Q: The target is GMP synthase-glutamine amidotransferase from the Bacteroidota/Chlorobiota group.

Target sequence: MKVALLVCDHVAVQFAEKHGDYPFMFDQLLPELKLEPWFVCDESFPAIADYDAFVCTGSKASVYDDIAWIHQLKAFTKEIYDSGKKFVGVCFGHQMMGEALGGKVERADVGYLIGVHQFVIKEKPAWMGEVPDSYNILMLCQDQVMKLPPNSRVLASSPDCPVGMFTVGDTFLGIQGHPEFSWEYDREVFESRVERIGREKVERAVESLNVEPDRELLRGWILGFLEEGYDVRKQ

Starting minibinder sequence: GPEENRRELFRMFLSFFFYYARKAEEEGRDLTDEEIIELAAEFLERTMGLTSEEEKRRLRRILRELHEEYLRNDPYYRQ

This is the structural model for those sequences.
């Protein structure tokens, strides 16, 4: 399986020195896939024909920003969907597939979601295998999917994030949280923003880090989703 | 323009430089900065579609310059 990583941002240099940028974080999460990074935020896009599947990263940008690369990525995401190839969107990528395929993304009234959050699983597709009732995941976002595209299914939700994980058709999977983050990275970022986020919310987020995120569970779901129906002989 | 292209290349270079540095550390490999720069260059030349040896040599020269600028703690590149 040949998989492109659509890199939608750069981790700030001071954090990247310690934690890596998105290519490193996703390689640590999904080393089996040998992800090939394309910095779409720098207007570098792969040919869809060259890849079997796509993984799309987070970003500080918003999908509704009037910026050339975001418009390009939105159109590119639609083309991937029309091609029938698989796509996994994480945070911004989750939001991008929502916006590109006929949904709507907005700044959420609840504000920042940071630290560890629990999501209740609503639907259990076959590629998930055996599934717990809930999972814990690191969060760092302000925007959320407010209106789903046609042919969407919500797989997981929380009170503060109703669309925590969803699919569009059989080929697109979105995850609002960050399975690729370490808790150290998430903490360093949200602590650096205490003036914007607020001290009380940051303090609760720090306490939440006592709960271990379900990184291996989310990793297994991403791999299961991408590998379902893939024919290795086409290589 | 050329200045924007250099900034974009710098960001991509640092991304791969740190990637290979961490991979080497995880694997217990004792790689020099020059060896890590070479790994990043090999990856970048493939993704940029560089085929001529002159283009590949030019890429490596530029990456060494960018690495030197990073080591000087240039505020422009550390934001």

A: All structures and binding effects here are computed predictions that only experiments could confirm.

Q: Does F18H in the binder cost us anything in predicted binding?

A: Yes, a great deal. In the parent sequence, F18 on helix 1 rests against the target's A16 and E17. With histidine there, no reliable complex is predicted. The smaller, more polar ring probably covers this patch less well.

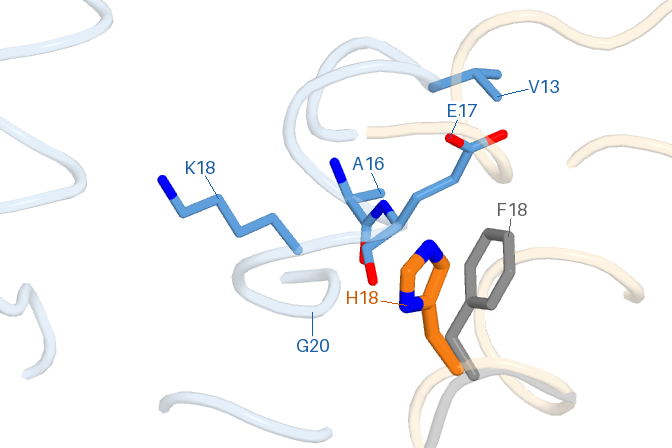
F18H is overlaid on the parent pose near target V13, A16 and E17, with the old side chain gray, the new one orange and target residues blue. In every panel, a dashed line is a polar contact in that particular model; the text counts only contacts that most of the models share.

Q: What is the net effect on modelled binding when the parent sequence takes L14S/Y19M?

A: A large net loss. On binder helix 1, L14 touches target V13, while Y19 lies across target P23, F24 and D27. The mutant has no dependable placement. Losing both a nonpolar side chain and an aromatic ring may weaken the packing, but their effects cannot be separated.

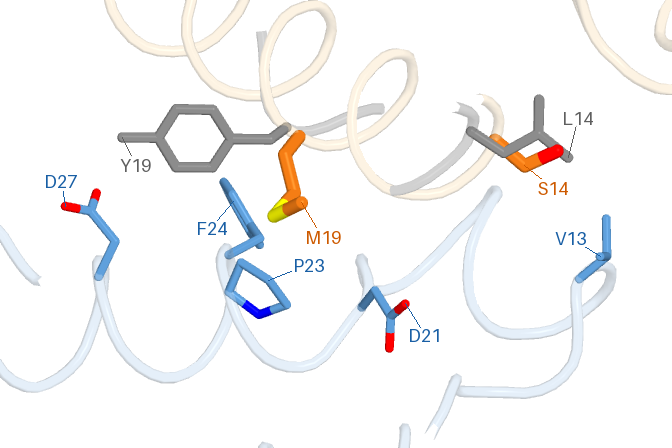
L14S/Y19M is overlaid on the parent pose near target V13, P23, F24 and D27.

Q: Is E26R/Y76F expected to outperform the parent sequence at binding?

A: No, it is predicted to underperform badly. Binder E26 on helix 1 hydrogen-bonds to target Q28, while Y76 on helix 3 has no lasting target contact. One replacement reverses a charge and the other removes a hydroxyl. The mutant's position is uncertain, and neither can be singled out.

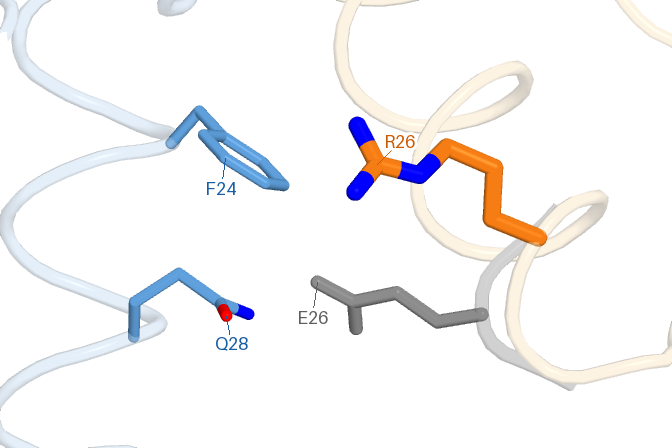
E26R is overlaid on the parent pose beside target F24 and Q28.

Q: Should M12Q/E26R be considered a predicted gain-of-binding mutant?

A: No, computed binding falls sharply. In the parent sequence, M12 on helix 1 leans on target F39, and E26 bonds to target Q28. No convincing complex emerges for the mutant. Polar glutamine may suit the aromatic F39 less than methionine does, though the accompanying charge reversal clouds that inference.

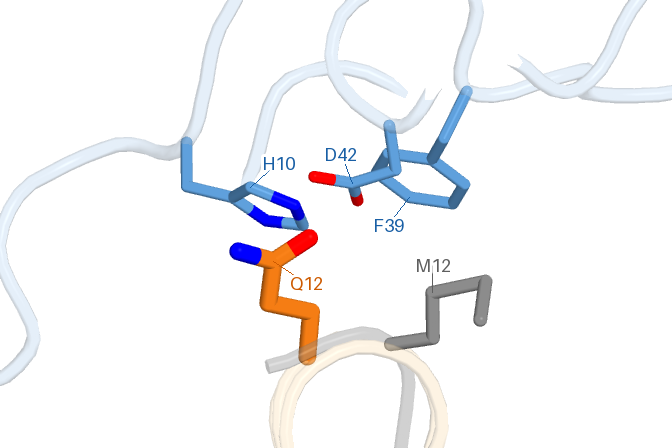
M12Q is overlaid on the parent pose near target H10, F39 and D42.

Q: Compared with the parent sequence, does Y19A improve predicted binding?

A: No, it declines steeply. Alanine removes the ring with which binder Y19 spans target P23, F24 and D27, and the binder is no longer placed reliably. Since this replacement comes alone, it suggests that the tyrosine's broad surface is important.

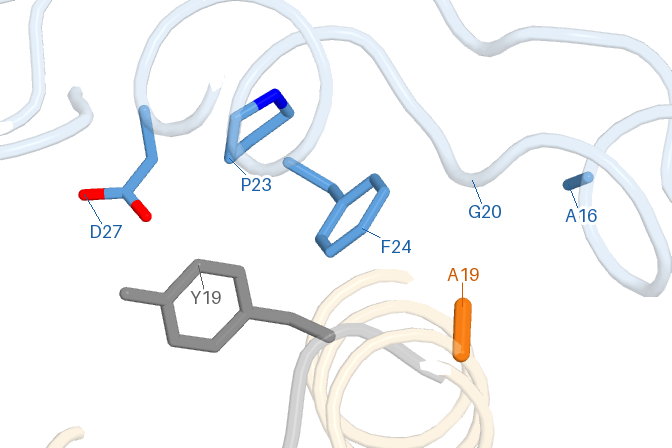
Y19A is overlaid on the parent pose against target P23, F24 and D27.

Q: What does E26R/E68R do to predicted affinity?

A: It greatly reduces it. The binder gives up the glutamate that bonds to target Q28, along with E68 on helix 3, which has no consistent target partner. The resulting pose is uncertain. Every mutant with E26R so far carries a second replacement, so its own cost is unresolved.

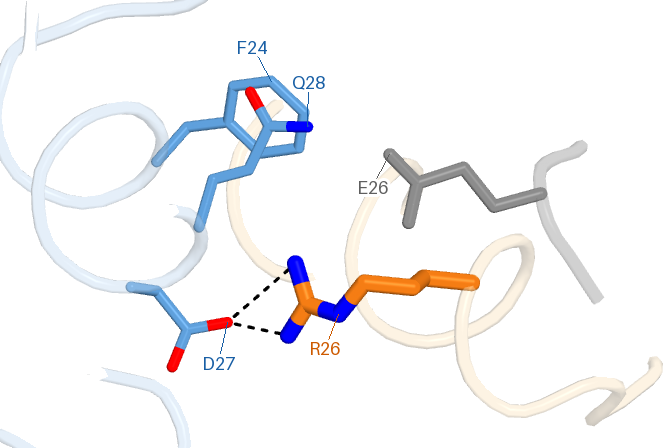
E26R is shown with target F24, D27 and Q28.

Q: Does M48F cost us any computed binding?

A: Yes, the predicted loss is large. Binder M48 on helix 2 makes no regular contact with the target, yet the bulkier, stiffer phenylalanine leaves the complex poorly defined. The contacts do not explain this result.

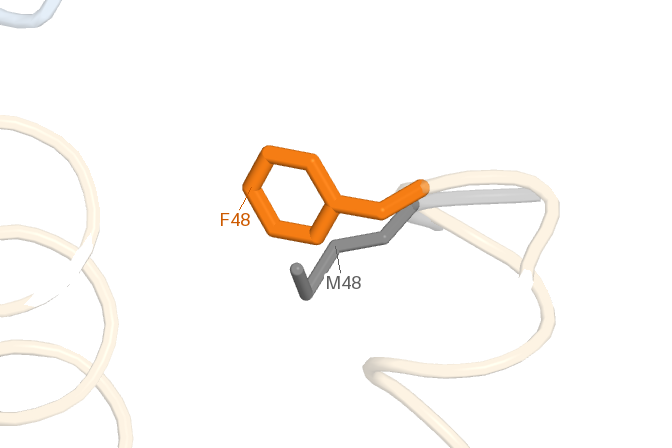
M48F is overlaid on the parent pose, with no target residue near enough to draw.

Q: What is the net effect of M12S on predicted binding?

A: A heavy net loss. Serine is probably too short and polar to reproduce the packing of binder M12 against target F39, and no trustworthy pose remains. Together with the glutamine mutant, this suggests a need for a long nonpolar side chain here.

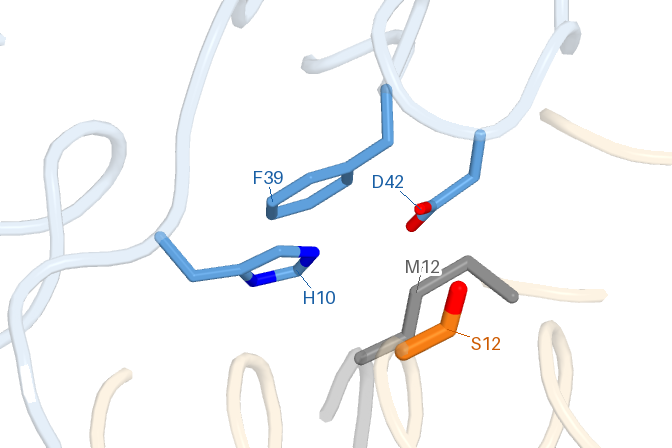
M12S is shown with target H10, F39 and D42.

Q: Does R22L/F43H outperform the parent sequence in modelled binding?

A: Yes, by a wide margin, and it becomes the parent sequence. On binder helix 1, R22 hydrogen-bonds to the backbone of target E17 and K18 and lies against K18, H19 and F24. Leucine keeps only the packing with K18 and F24. On binder helix 2, H43 touches target P37 as phenylalanine does, while binder L14 loses contact with target V13.

These contacts do not readily explain the gain. Leucine may sit beside target F24 at less cost than a flexible, charged arginine, but either replacement could be responsible.

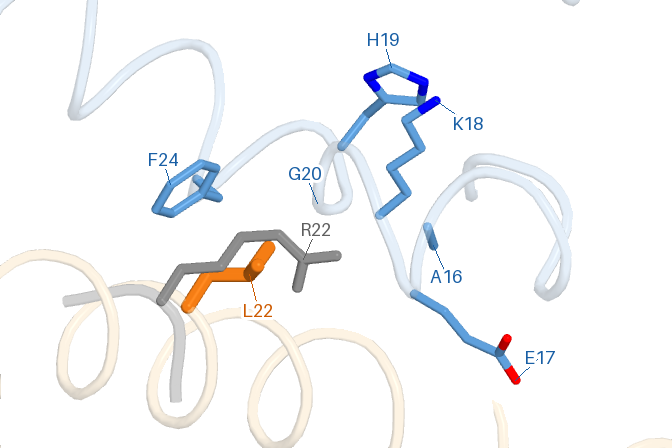
R22L is shown with target E17, K18, H19 and F24.

Q: Should S15N/F16V count as a gain-of-binding mutant in the predictions?

A: No, it loses much of its predicted binding. On binder helix 1, S15 hydrogen-bonds to target D21 and fits against D21 and F39, while F16 covers target P37 and F39. The mutant cannot be placed with confidence. Asparagine may crowd the serine's site, and beta-branched valine tends to suit helices poorly; either could contribute.

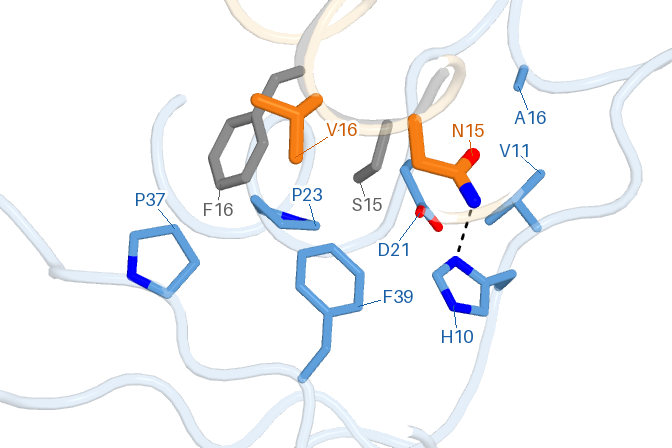
S15N/F16V is shown with target D21, P37 and F39.

Q: Relative to the parent sequence, does A40I/H43V have improved computed binding?

A: No, it declines greatly. Both positions lie on binder helix 2. Position 40 has no persistent target contact before or after, while V43 loses the histidine's contact with target P37. Binder F18 also loses a contact with target V13. Valine may be too short, or isoleucine may disturb the binder's own packing.

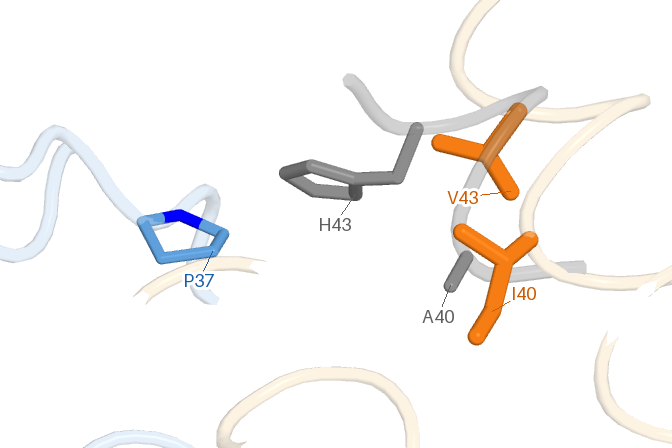
A40I/H43V is shown with target P37.

Q: What does E8K do to expected affinity for the target?

A: It raises predicted affinity, and K8 joins the parent sequence. Binder E8 on helix 1 sits against target D42, putting negative charges close together. Lysine preserves that packing and adds a salt bridge to target E43. Exchanging repulsion for attraction at this acidic patch is the likely reason.

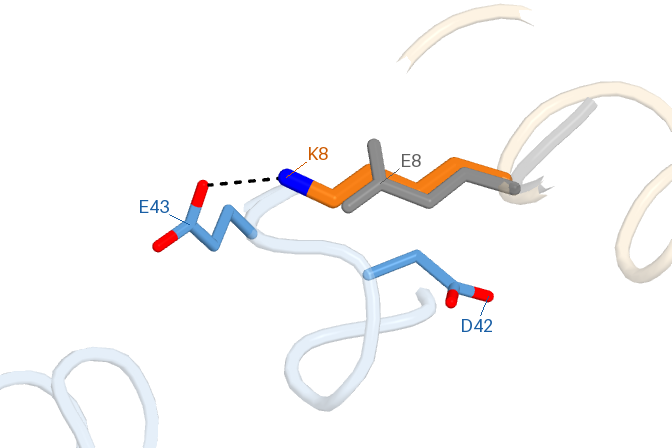
E8K is shown with target D42 and E43.

Q: Does K8G/Y19P cost us anything in modelled binding?

A: Yes, the predicted cost is severe. Glycine removes the binder side chain that meets target D42 and E43, and proline removes the aromatic ring covering target P23, F24 and D27. No clear bound arrangement remains. Both residues also tend to destabilize helices, so helix 1 itself may suffer.

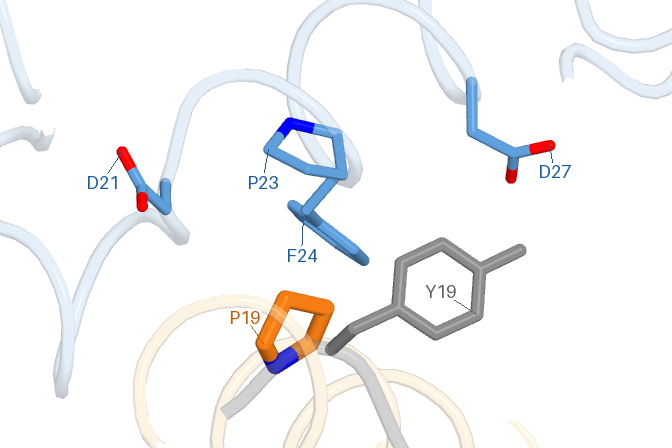
Y19P is overlaid on the parent pose near target P23, F24 and D27.

Q: What is the net effect on computed binding of altering the parent sequence with E26R/T47A?

A: Essentially none, so the parent sequence stays. Binder R26 retains the hydrogen bond to target Q28 and adds packing against target F24, which binder K23 stops touching. On helix 2, A47 loses the threonine's contact with target W38. Gains and losses may cancel. Arginine at 26 is thus tolerated in this setting, despite the earlier poor combinations.

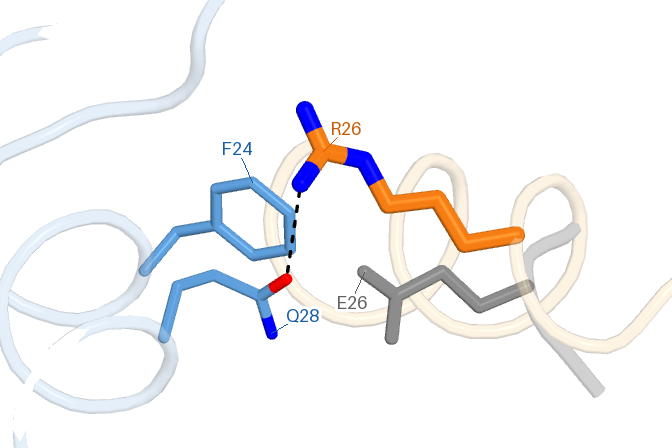
E26R is shown with target F24 and Q28.

Q: Is F16L/D74R predicted to outperform the parent sequence at binding?

A: Yes, it is, and both replacements are carried forward. Binder L16 keeps the contact with target F39 but gives up P37. On helix 3, D74 has no stable target partner, whereas R74 forms a salt bridge with target E17. Binder H43 also gains a hydrogen bond to the backbone of target P37, and binder K23 gains packing against target D27. The new charge pair plausibly helps, though neither replacement is tested alone.

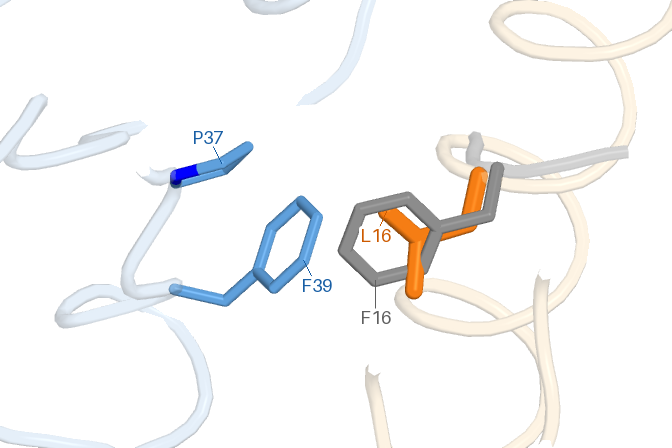
F16L is shown with target P37 and F39.

Q: Should M48Q be considered a gain in predicted binding?

A: No, it is about neutral and is not kept. Glutamine gives binder position 48 a hydrogen bond to target S44, where methionine has no sustained contact. The bond may only repay the cost of taking those polar groups away from water.

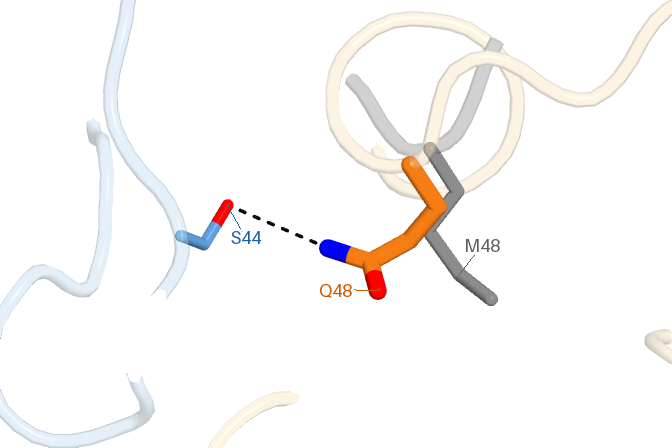
M48Q is shown with target S44.

Q: Compared with the parent sequence, does K8R improve modelled binding?

A: No, the two are on a par, and lysine stays. Arginine keeps the contact with target D42 and the salt bridge to E43, adding some packing against E43. Positive charge seems to matter more than which side chain supplies it.

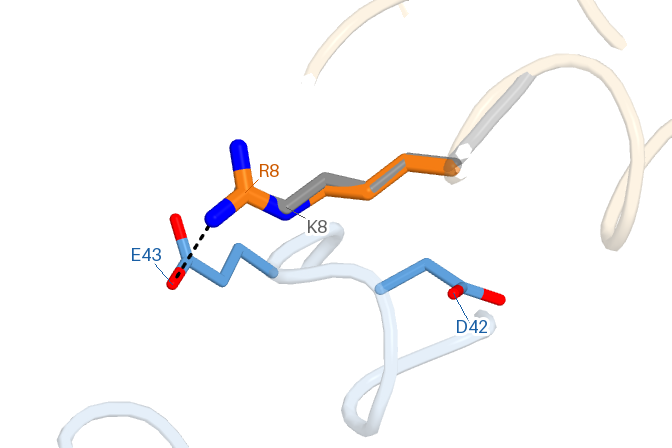
K8R is shown with target D42 and E43.

Q: What does R11L/F18Y do to computed affinity?

A: It reduces it, so the parent sequence stands. On binder helix 1, L11 still touches target H10 but lacks the arginine's salt bridge to target D42. Binder Y18 stays against target A16 and E17 but loses V13. A new backbone hydrogen bond between binder T47 and target S44 apparently does not compensate. The lost charge, the added hydroxyl or both could be responsible.

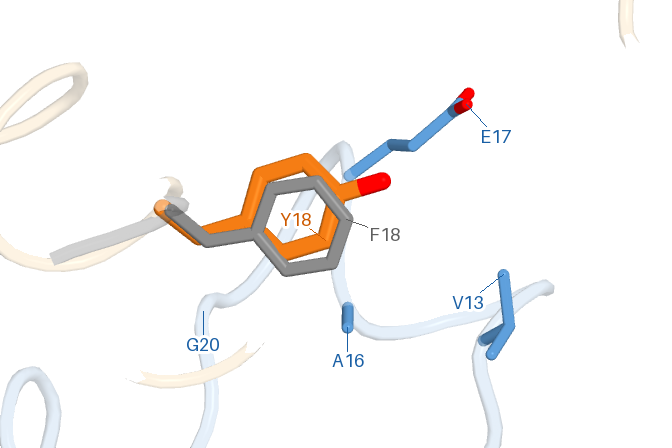
F18Y is shown with target V13, A16 and E17.

Q: Which design ranks best overall?

A: The one carrying E8K/F16L/R22L/F43H/D74R. It is predicted to bind far better than the start, with a confidently modelled interface.

Its sequence: GPEENRRKLFRMFLSLFFYYALKAEEEGRDLTDEEIIELAAEHLERTMGLTSEEEKRRLRRILRELHEEYLRNRPYYRQ

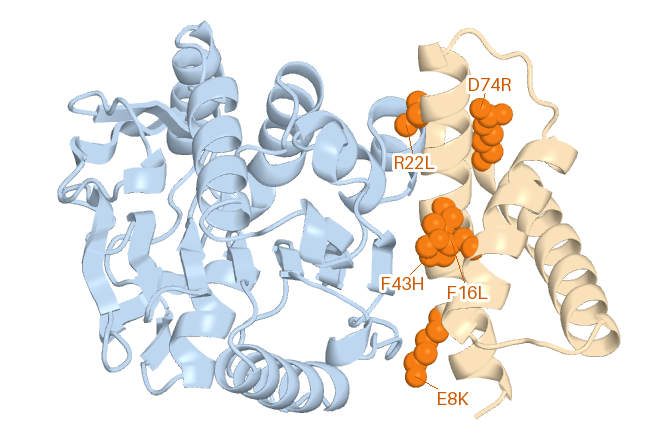
The whole final complex is shown with the target pale blue, the binder pale orange and side chains differing from the start as orange spheres.

Q: What does this target want from a binder?

A: The predictions favor a largely nonpolar face on binder helix 1: M12 and L16 against target F39, phenylalanine at 18 over target V13, A16 and E17, tyrosine at 19 across target P23, F24 and D27, and L22 beside target F24. Within that face, the small binder S15 hydrogen-bonds to target D21. From helix 2, H43 offers target P37 both packing and a backbone hydrogen bond.

Around this core, they favor positive side chains facing the target's acids. Binder K8 pairs with target E43, and arginine serves equally well there. Likewise, binder R11, K23 and R46 pair with target D42, D27 and E36 respectively, and binder R74 and R78 with target E17. Support for binder L16, L22, H43 and R74 comes only from paired replacements.

On the binder, the predictions disfavor glutamate at 8, serine at 12, histidine at 18, alanine at 19 and phenylalanine at 48. Less directly, they argue against helix-breaking residues in helix 1 and valine at 16 or 43. An extra hydrogen bond or packing contact alone does not assure better predicted binding.